Mutating a minibinder against a YdhG-like protein

The target is a YdhG-like domain-containing protein from Gammaproteobacteria: MQKTPPAANPDAYVAALDGWQRAQVVKLRKAVRGAAELEEVVKWGHLVYFSDGPVLLIRAEPARVLFGFWRGKRLGAIEPRLKPGGQYELATMELREDTVISPAKASELVREAVALNRSLGNPAVPAKKTAAGKALAKKPAAKKTTTKSKTP

The starting binder is a 70-residue helical minibinder: GIEELKRIFFDLVDKIENSPKYDELMYDNDYFSKFIHLLSSADESNSEKELKKAIKKIKRFYKKIEKKIQ

Modelled complex:
């Protein structure tokens, strides 16, 4: 089997997909792009979306499509199928050929994730420390990881 | 500098991605989440101090992967 060449851009990434994985990725991508202003790039073999830091990824695999959020642990009330790992807030939902997630649900997840980055800062930089040690001195920024109540 | 430290980091990522059971191990959310956070942290960093920390973390991650594969 021929190896998949690295995708140069998001459109190329999607164009290189086929089968049910492409169908799932196209549906997710449409909902994601429609939900918020995001920078869309290909990184690490994924579609990755940025707004005040990384927000979410979409990854096609032979057996599944991943839909993951850097702060997905906080989104579990919206979508319980998001599974976090270890000590990190990154959580993923696994899609198979017959998996359904409505565009409205996907859009809600994206909007909430973008809002979390805006209120809490970039999840990929050192401010991910648990203590609001130095942030506490100025403003208890992390005091509010409790914004989980953004879900209606 | 920054560019050299990022190159060192992503060379280690390459080794991890070429491990025999990499795809199987990334199915485990614990390994996946940690790996993705390390990648994004290093990618977003403009601090030599933070990149040196990231290199230490990715080395420990690689050692864990190596143990699991064996």
């Amino acid at each position: 089997m021929q190896k998949t060449p690295p995708a140069a851009n998001p459109d190329a990434y999607v164009a290189a997909l086929d089968g049910w994985q492409r169908a799932q990725v196209v549906k997710l991508r449409k909902a994601v792009r429609g939900a918020a202003e995001l920078e869309e790039v290909v990184k690490w073999g994924h579609l990755v979306y940025f707004s005040d830091g990384p927000v979410l990824l979409i990854r096609a695999e032979p057996a599944r499509v991943l839909f993951g959020f850097w702060r997905g642990k906080r989104l579990g009330a919206i979508e319980p199928r998001l599974k976090p790992g270890g000590q990190y807030e990154l959580a993923t939902m696994e899609l198979r050929e017959d998996t359904v997630i409505s565009p409205a649900k996907a859009s809600e997840l994206v909007r909430e994730a973008v809002a979390l980055n805006r209120s809490l800062g970039n999840p990929a930089v050192p401010a991910k420390k648990t203590a609001a040690g130095k942030a506490l001195a100025k403003k208890p920024a992390a005091k509010k990881t409790t914004t989980k109540s953004k879900t209606p | 500098g920054i560019e050299e430290l990022k190159r060192i980091f992503f060379d280690l990522v390459d080794k991890i991605e070429n491990s025999p059971k990499y795809d199987e191990l990334m199915y485990d959310n614990d390994y996946f989440s940690k790996f993705i956070h390390l990648l994004s942290s290093a990618d977003e960093s403009n601090s030599e101090k933070e990149l040196k920390k990231a290199i230490k973390k990715i080395k420990r991650f690689y050692k864990k992967i190596e143990k699991k594969i064996q």

The site on the target combines hydrophobic strand residues (Leu57, Leu66) with loops that present Trp44, Trp70, Tyr88 and Leu90. Around them lie the basic Lys43, Arg59 and Arg64, a glycine-rich loop from Lys83 to Gln87, and the stretch from Asn122 to Pro126. The binder meets this surface mainly with its third helix. All structures and binding outcomes here are predictions, with no experimental measurements behind them.

Each round mutates the parent sequence, meaning the best binder so far, and is compared with it. Mutations arrive in groups, so their individual effects can only be inferred.

Round 1 makes Y22S and E50V. Predicted recognition of the target is far poorer than in the parent sequence. The binder's Tyr22, in helix 2, only grazes the target's Arg59, while its Glu50, in helix 4, rests against the target's Pro126. The variant cannot be placed on the target reliably. Such modest contacts hardly explain that, though removing a large aromatic might unsettle the binder's own fold.

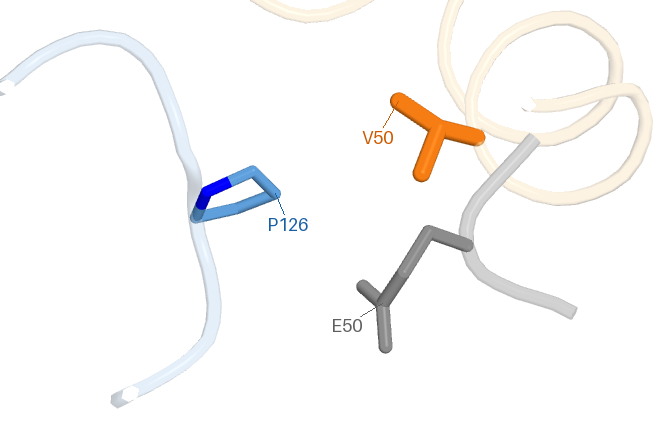
E50V near the target's Pro126, with the old side chain gray, the new one orange and target residues blue. In every panel, a dashed line is a polar contact in that particular model; the discussion ignores those that don't recur across predictions.

Round 2 tries L39F and S40G, both in helix 3. Modelled binding is much lower. In the parent sequence both residues touch the target's Trp44, and Ser40 also lies against its Trp70 and hydrogen bonds to it. No trustworthy complex emerges for the variant. Glycine removes the hydroxyl and tends to destabilize helices, and phenylalanine may be too bulky beside the tryptophan.

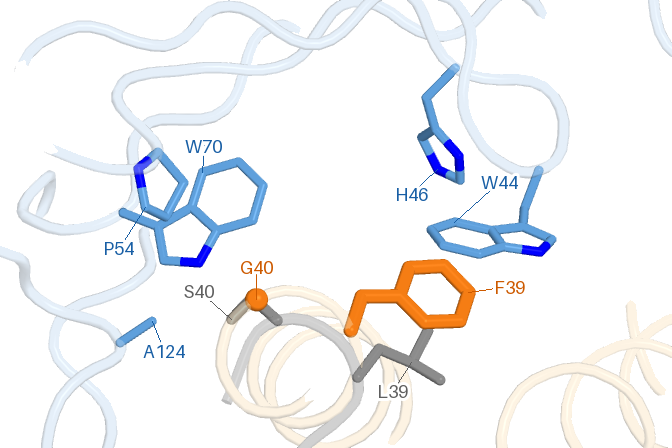
L39F and S40G with the target's Trp44, His46 and Trp70.

Round 3 brings D23N and K34E. Grafting them onto the parent sequence improves its predicted grip, and both are carried forward. Binder position 23, in helix 2, has no lasting target contact either way, and Glu34 in helix 3 leans on the target's Tyr88 just as the lysine does. The contacts leave the gain unexplained, although an acid may suit a site with so many basic residues nearby.

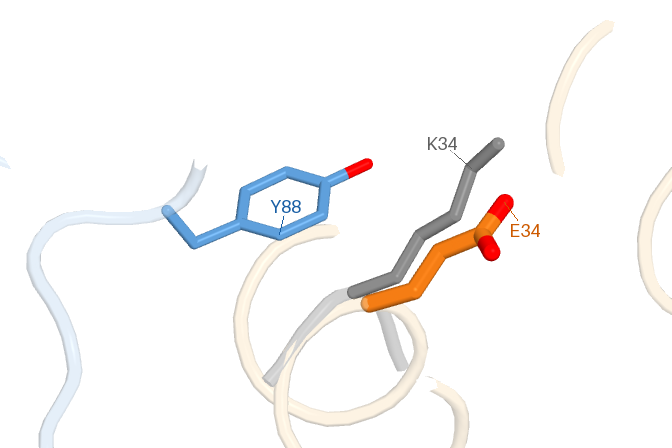
K34E beside the target's Tyr88.

Round 4 combines F32L and D43F, both in helix 3. With these introduced, the computed affinity falls. The binder's Phe32 spans the target's Leu57, Leu66, Leu90 and Thr92, whereas leucine reaches only Leu66. Phenylalanine at binder position 43 still touches the target's Lys43 and Trp44, but gives up the aspartate's salt bridge to that lysine. Either the thinner packing or the missing charge pair could be responsible.

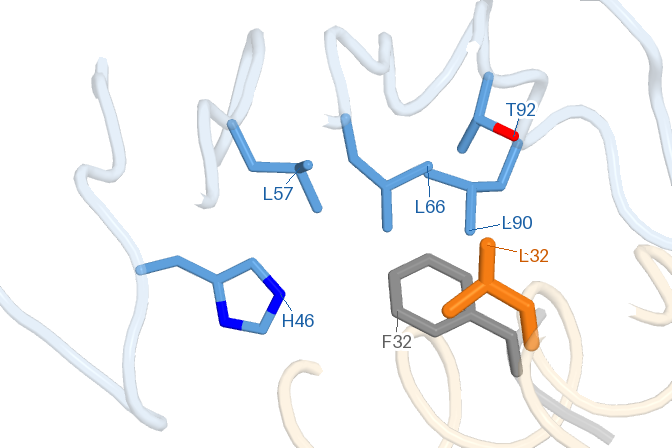
F32L among the target's Leu57, Leu66, Leu90 and Thr92.

Round 5 tests Y27Q and D30V. The predicted affinity is essentially unaltered, and the parent sequence stays. In helix 2, Gln27 exchanges the tyrosine's contact with the target's Arg64 for a hydrogen bond to its Glu61. In helix 3, Val30 replaces a hydrogen bond to the backbone of the target's Gly86 with packing against Gly85 and Gly86. The binder's Ser33 also reaches the target's Leu90. Gains and losses may simply balance.

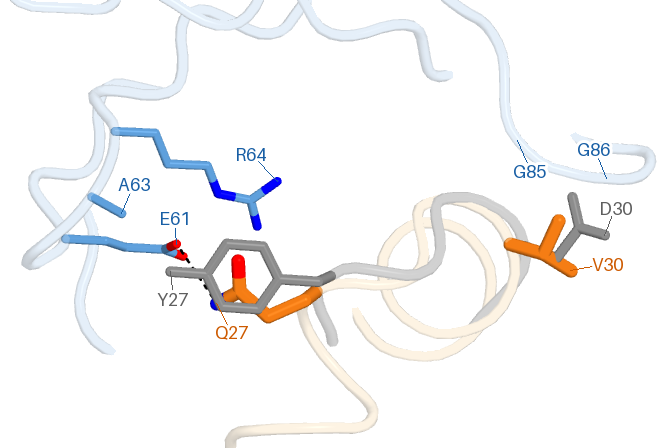
Y27Q and D30V with the target's Glu61, Arg64, Gly85 and Gly86.

Round 6 makes E34Y and I36V. In this variant, modelled recognition is poorer than in the parent sequence. The partners do not change: Tyr34 stays on the target's Tyr88, and Val36, midway along helix 3, stays on its Trp70 and Leu90. The contacts therefore say little, but losing a negative charge or filling the hydrophobic space less fully could account for the drop.

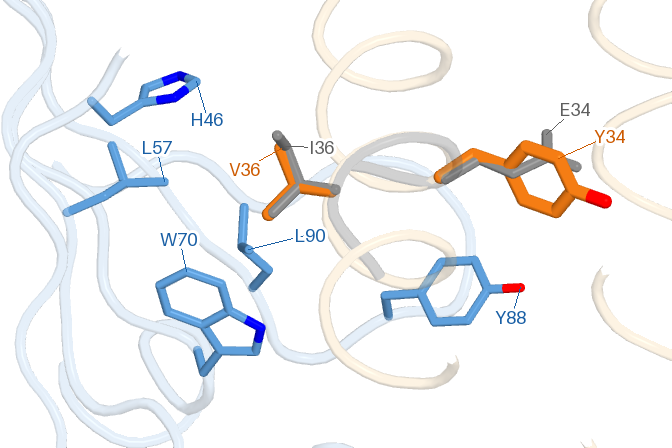
E34Y and I36V near the target's Trp70, Tyr88 and Leu90.

Round 7 makes E34D and I36M. Predicted binding is much higher, and this becomes the parent sequence. The shorter Asp34 keeps contact with the target's Tyr88, adds Gly86 and hydrogen bonds to the Gln87 backbone, a good match for a carboxylate. The flexible, unbranched Met36 leaves the target's Trp70 and Leu90 for His46 and Leu57 on the strands. Elsewhere, the binder's Tyr27 backbone bonds to the target's Arg64, Asp30 settles against Gly86, and Phe32 reaches Arg59. The helix seems better seated, though the credit cannot be divided.

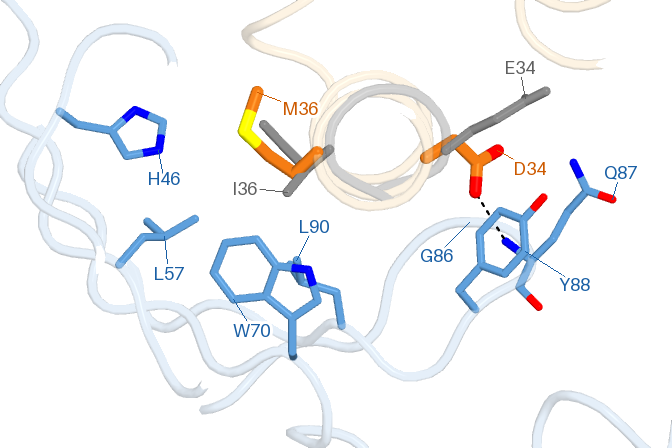
E34D and I36M with the target's His46, Leu57, Gly86, Gln87 and Tyr88.

Round 8 tries D34L and S40T. Grafting them on greatly loosens the predicted grip. Leu34 retains only the target's Tyr88 and cannot make the aspartate's bond to the Gln87 backbone. Thr40 fits against the target's Trp44, Pro54 and Trp70, but despite its hydroxyl no longer hydrogen bonds to Trp70. The binder's backbone bond to the target's Arg64 also goes. Some new packing appears around the target's Leu90, apparently too little to compensate.

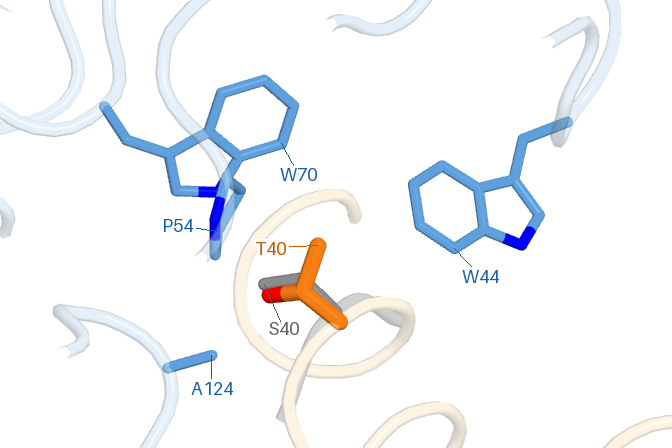
S40T among the target's Trp44, Pro54, Trp70 and Ala124.

Round 9 pairs F32L with S41G. With these introduced, the expected affinity falls sharply. Phe32 now covers the target's Leu57, Arg59, Leu66 and Thr92, and leucine keeps only Arg59. Binder position 41, in helix 3, just brushes the target's Ala124 as either serine or glycine, while the binder's Glu44 slips off that alanine. The uncovered hydrophobic patch is a likely cost, perhaps compounded by glycine loosening the helix.

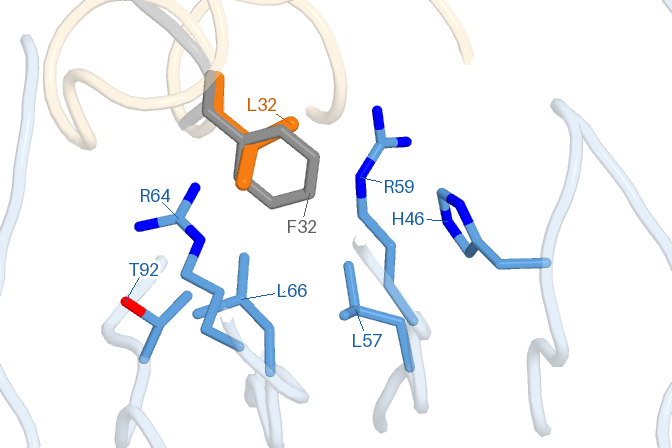
F32L with the target's Leu57, Arg59, Leu66 and Thr92.

Round 10 groups Y22R, N29E and F32L. The predicted affinity is badly compromised. Unlike the tyrosine, which has no steady contact here, Arg22 forms a salt bridge with the target's Glu61, but it also brings positive charge close to Arg59 and Arg64. Early in helix 3, Asn29 hydrogen bonds to the target's Thr92 and the backbone of Lys83 and Pro84, whereas glutamate merely touches Lys83. Leu32 retains only the target's Leu66 and Thr92. New backbone bonds from the binder's Ser33 do not appear to offset these liabilities.

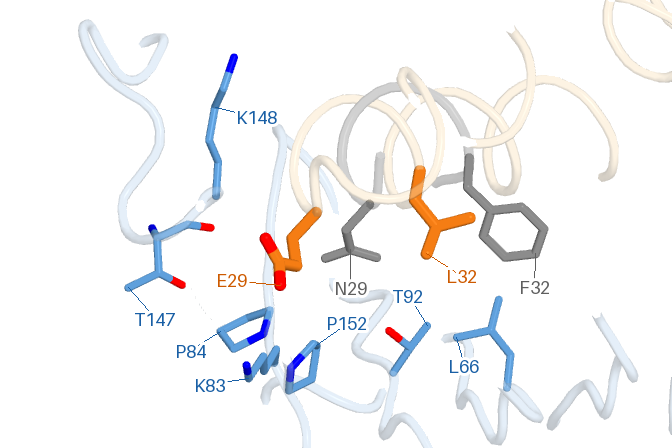
N29E and F32L near the target's Leu66, Lys83, Pro84 and Thr92.

Round 11 makes H37L, S40I and E44F, all in helix 3. Computed recognition is far poorer than in the parent sequence. The original His37 rests on the target's Tyr88, and Ser40 bonds to its Trp70. The binder's Glu44 lies on the target's Phe50, Pro54 and Ala124 and bonds to Asn122. The variant has no dependable binding geometry to inspect, but its hydrophobic side chains could supply none of those hydrogen bonds.

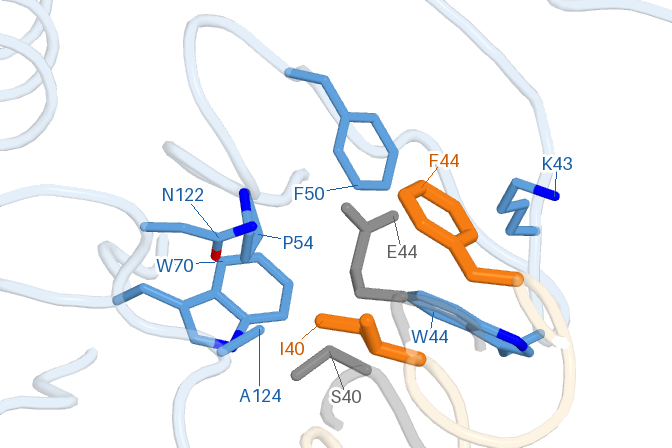
S40I and E44F with the target's Trp44, Phe50, Trp70 and Asn122.

Round 12 combines D30K, D34Y and S40M. Modelled binding is much lower. Lys30 only skims the target's Gly85 and Tyr34 keeps just Tyr88, so the aspartates' bonds to the Gly86 and Gln87 backbone are gone. Met40 extends to the target's Pro54, Pro123 and Ala124 but forfeits the hydrogen bond to Trp70. The binder's Asn29 also lets go of the target's Pro84 and Thr92. The broader packing, and a new salt bridge from the binder's Glu44 to the target's Lys43, seem a poor exchange.

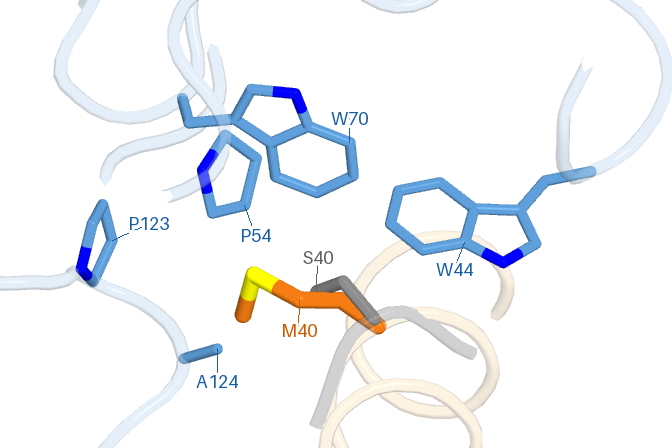
S40M among the target's Trp44, Pro54, Trp70, Pro123 and Ala124.

Round 13 tests F32Q and E44I. Grafting them on loosens the predicted grip severely. Gln32 puts a polar amide on a largely hydrophobic patch and touches only the target's Leu66. Ile44 keeps the target's Ala124 but loses Phe50, Pro54 and the bond to Asn122. The binder's Met36 picks up the target's Trp44 and Trp70, yet helix 3 is probably less secure at both ends.

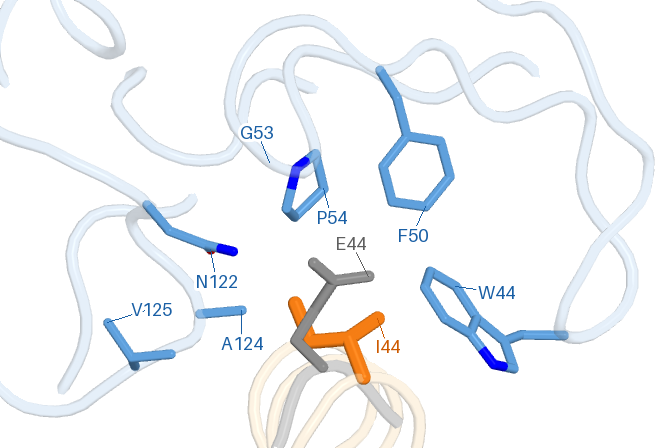
E44I with the target's Phe50, Pro54, Asn122 and Ala124.

Round 14 brings H37E, D43Y and E50Y. With these introduced, the computed affinity drops steeply. Glu37 keeps the target's Tyr88 and adds Leu90, including a bond to its backbone, while Tyr50 stays on the target's Pro126. Tyr43 adds the target's Phe50 but sacrifices the salt bridge to Lys43. The binder's Asn29 and Asp34 also lose their hold on the target's Pro84 and Tyr88, respectively. Those losses may outweigh the added contacts.

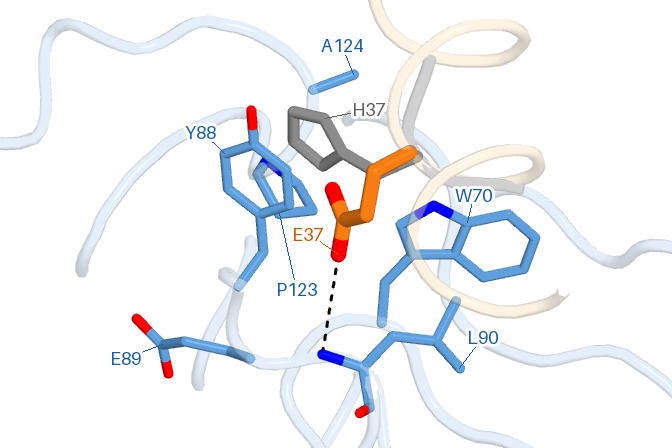
H37E near the target's Trp70, Tyr88, Glu89 and Leu90.

Round 15 makes F10N, Y27A and S41H. The predicted affinity is improved, and all three join the parent sequence. Binder position 10, in helix 1, stays clear of the target. Ala27 only grazes the target's Arg64, giving up the packing and backbone bond seen with tyrosine. His41 reaches along the target's Ala124, Val125 and Pro126, where serine scarcely arrives. The binder's His37 also gains Ala124, and its Asp43 settles against the target's Lys43. The histidine at 41 is the most plausible contributor, but it is not tested alone.

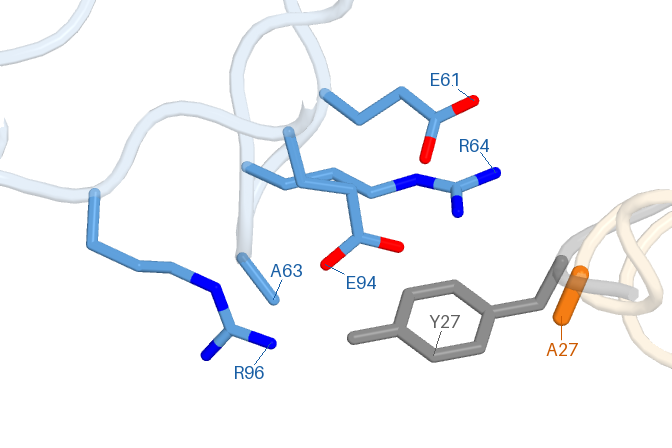
Y27A near the target's Glu61, Ala63 and Arg64.

Round 16 tries F32M and S33V. In this variant, modelled recognition is poorer than in the parent sequence. Methionine is hydrophobic but holds only the target's Leu66, leaving Leu57, Arg59 and Thr92. Val33 touches the target's Gly85 and Leu90 as serine does, while the binder's Asp30 trades its bond to the Gly86 backbone for contact with Gly85. This suggests that the breadth of the ring at 32 matters along with its hydrophobicity.

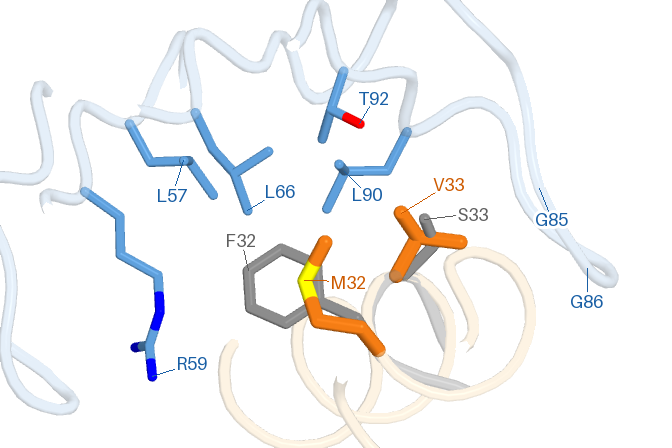
F32M and S33V with the target's Leu57, Arg59, Leu66, Gly85 and Leu90.

Round 17 pairs D34N with E50L. Predicted binding is lower. Asn34 preserves the aspartate's contacts with the target's Gly86, Gln87 and Tyr88, hydrogen bond included. Leu50 loses the glutamate's contact with the target's Val125, and the binder's Asp43 no longer packs against the target's Lys43. Both mutations remove a negative charge, which could matter at this basic site even where the geometry survives.

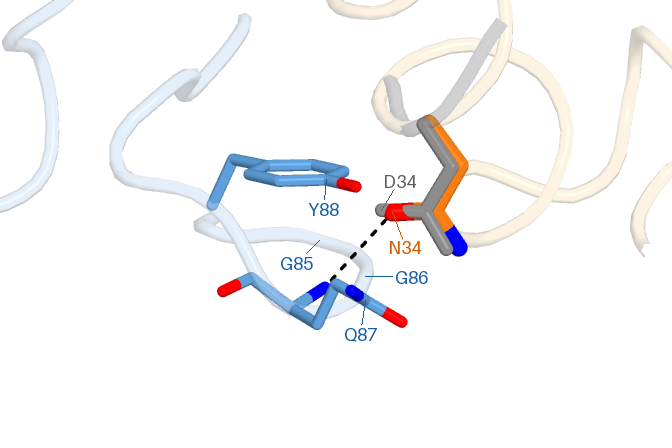
D34N beside the target's Gly86, Gln87 and Tyr88.

Round 18 combines A27S and F32L. Grafting them on loosens the predicted grip. Ser27 skims the target's Arg64 just as alanine does. Leu32 makes only glancing contact with the target's Arg64, Leu66 and Thr92, and the binder's Asn29 loses its bonds to the target's Lys83, Pro84 and Thr92. Since little changes at 27, the missing ring is the likelier cause.

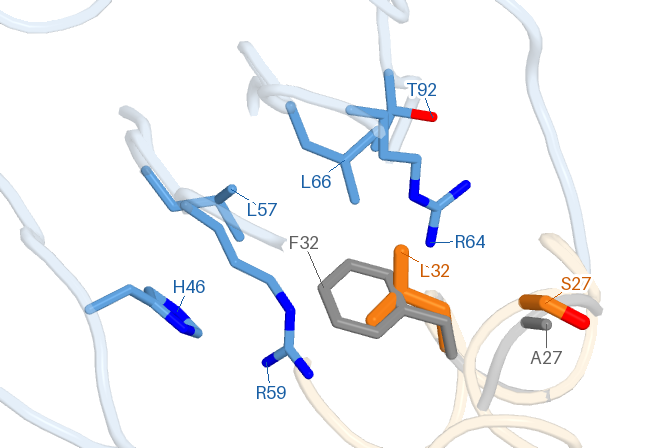
A27S and F32L with the target's Leu57, Arg59, Arg64, Leu66 and Thr92.

The best design overall comes from round 15 and carries F10N, D23N, Y27A, K34D, I36M and S41H: GIEELKRIFNDLVDKIENSPKYNELMADNDYFSDFMHLLSHADESNSEKELKKAIKKIKRFYKKIEKKIQ

Its interface is modelled with confidence, and it is predicted to bind far better than the starting binder.

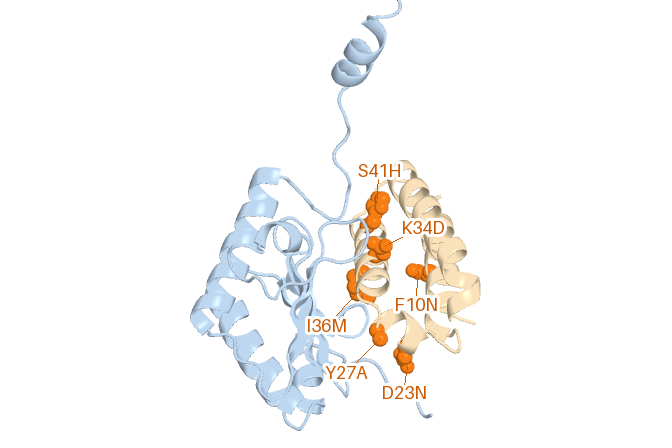
The final complex, with the target pale blue, the binder pale orange and side chains that differ from the start shown as orange spheres.

For this target, the predictions favor an interface carried by helix 3, with a hydrophobic core held by specific polar contacts. The core wants a broad aromatic, Phe32, over the target's Leu57 and Leu66, and a flexible Met36 reaching its His46 and Leu57. The target's Lys83 to Gln87 loop is best served by short polar side chains that bond to its backbone: Asn29, Asp34 and Asp30, although valine is tolerated at 30 in one pairing. Further along, the binder does best with Leu39 on the target's Trp44, a small Ser40 bonding to its Trp70, and His37 and His41 covering its Tyr88 and Ala124 to Pro126. The binder's Asp43 and Glu44 supply partners for the target's Lys43 and Asn122, and Glu50 is worth keeping.

The predictions argue against smaller or non-aromatic residues at 32, any tested replacement of Ser40, glycine in helix 3, and positive charge near the target's arginines. They also generally disfavor trading hydrogen bonds or salt bridges for hydrophobic bulk. Since no mutation is tested alone, the firmest lessons are those that recur, above all keeping Phe32 and Ser40.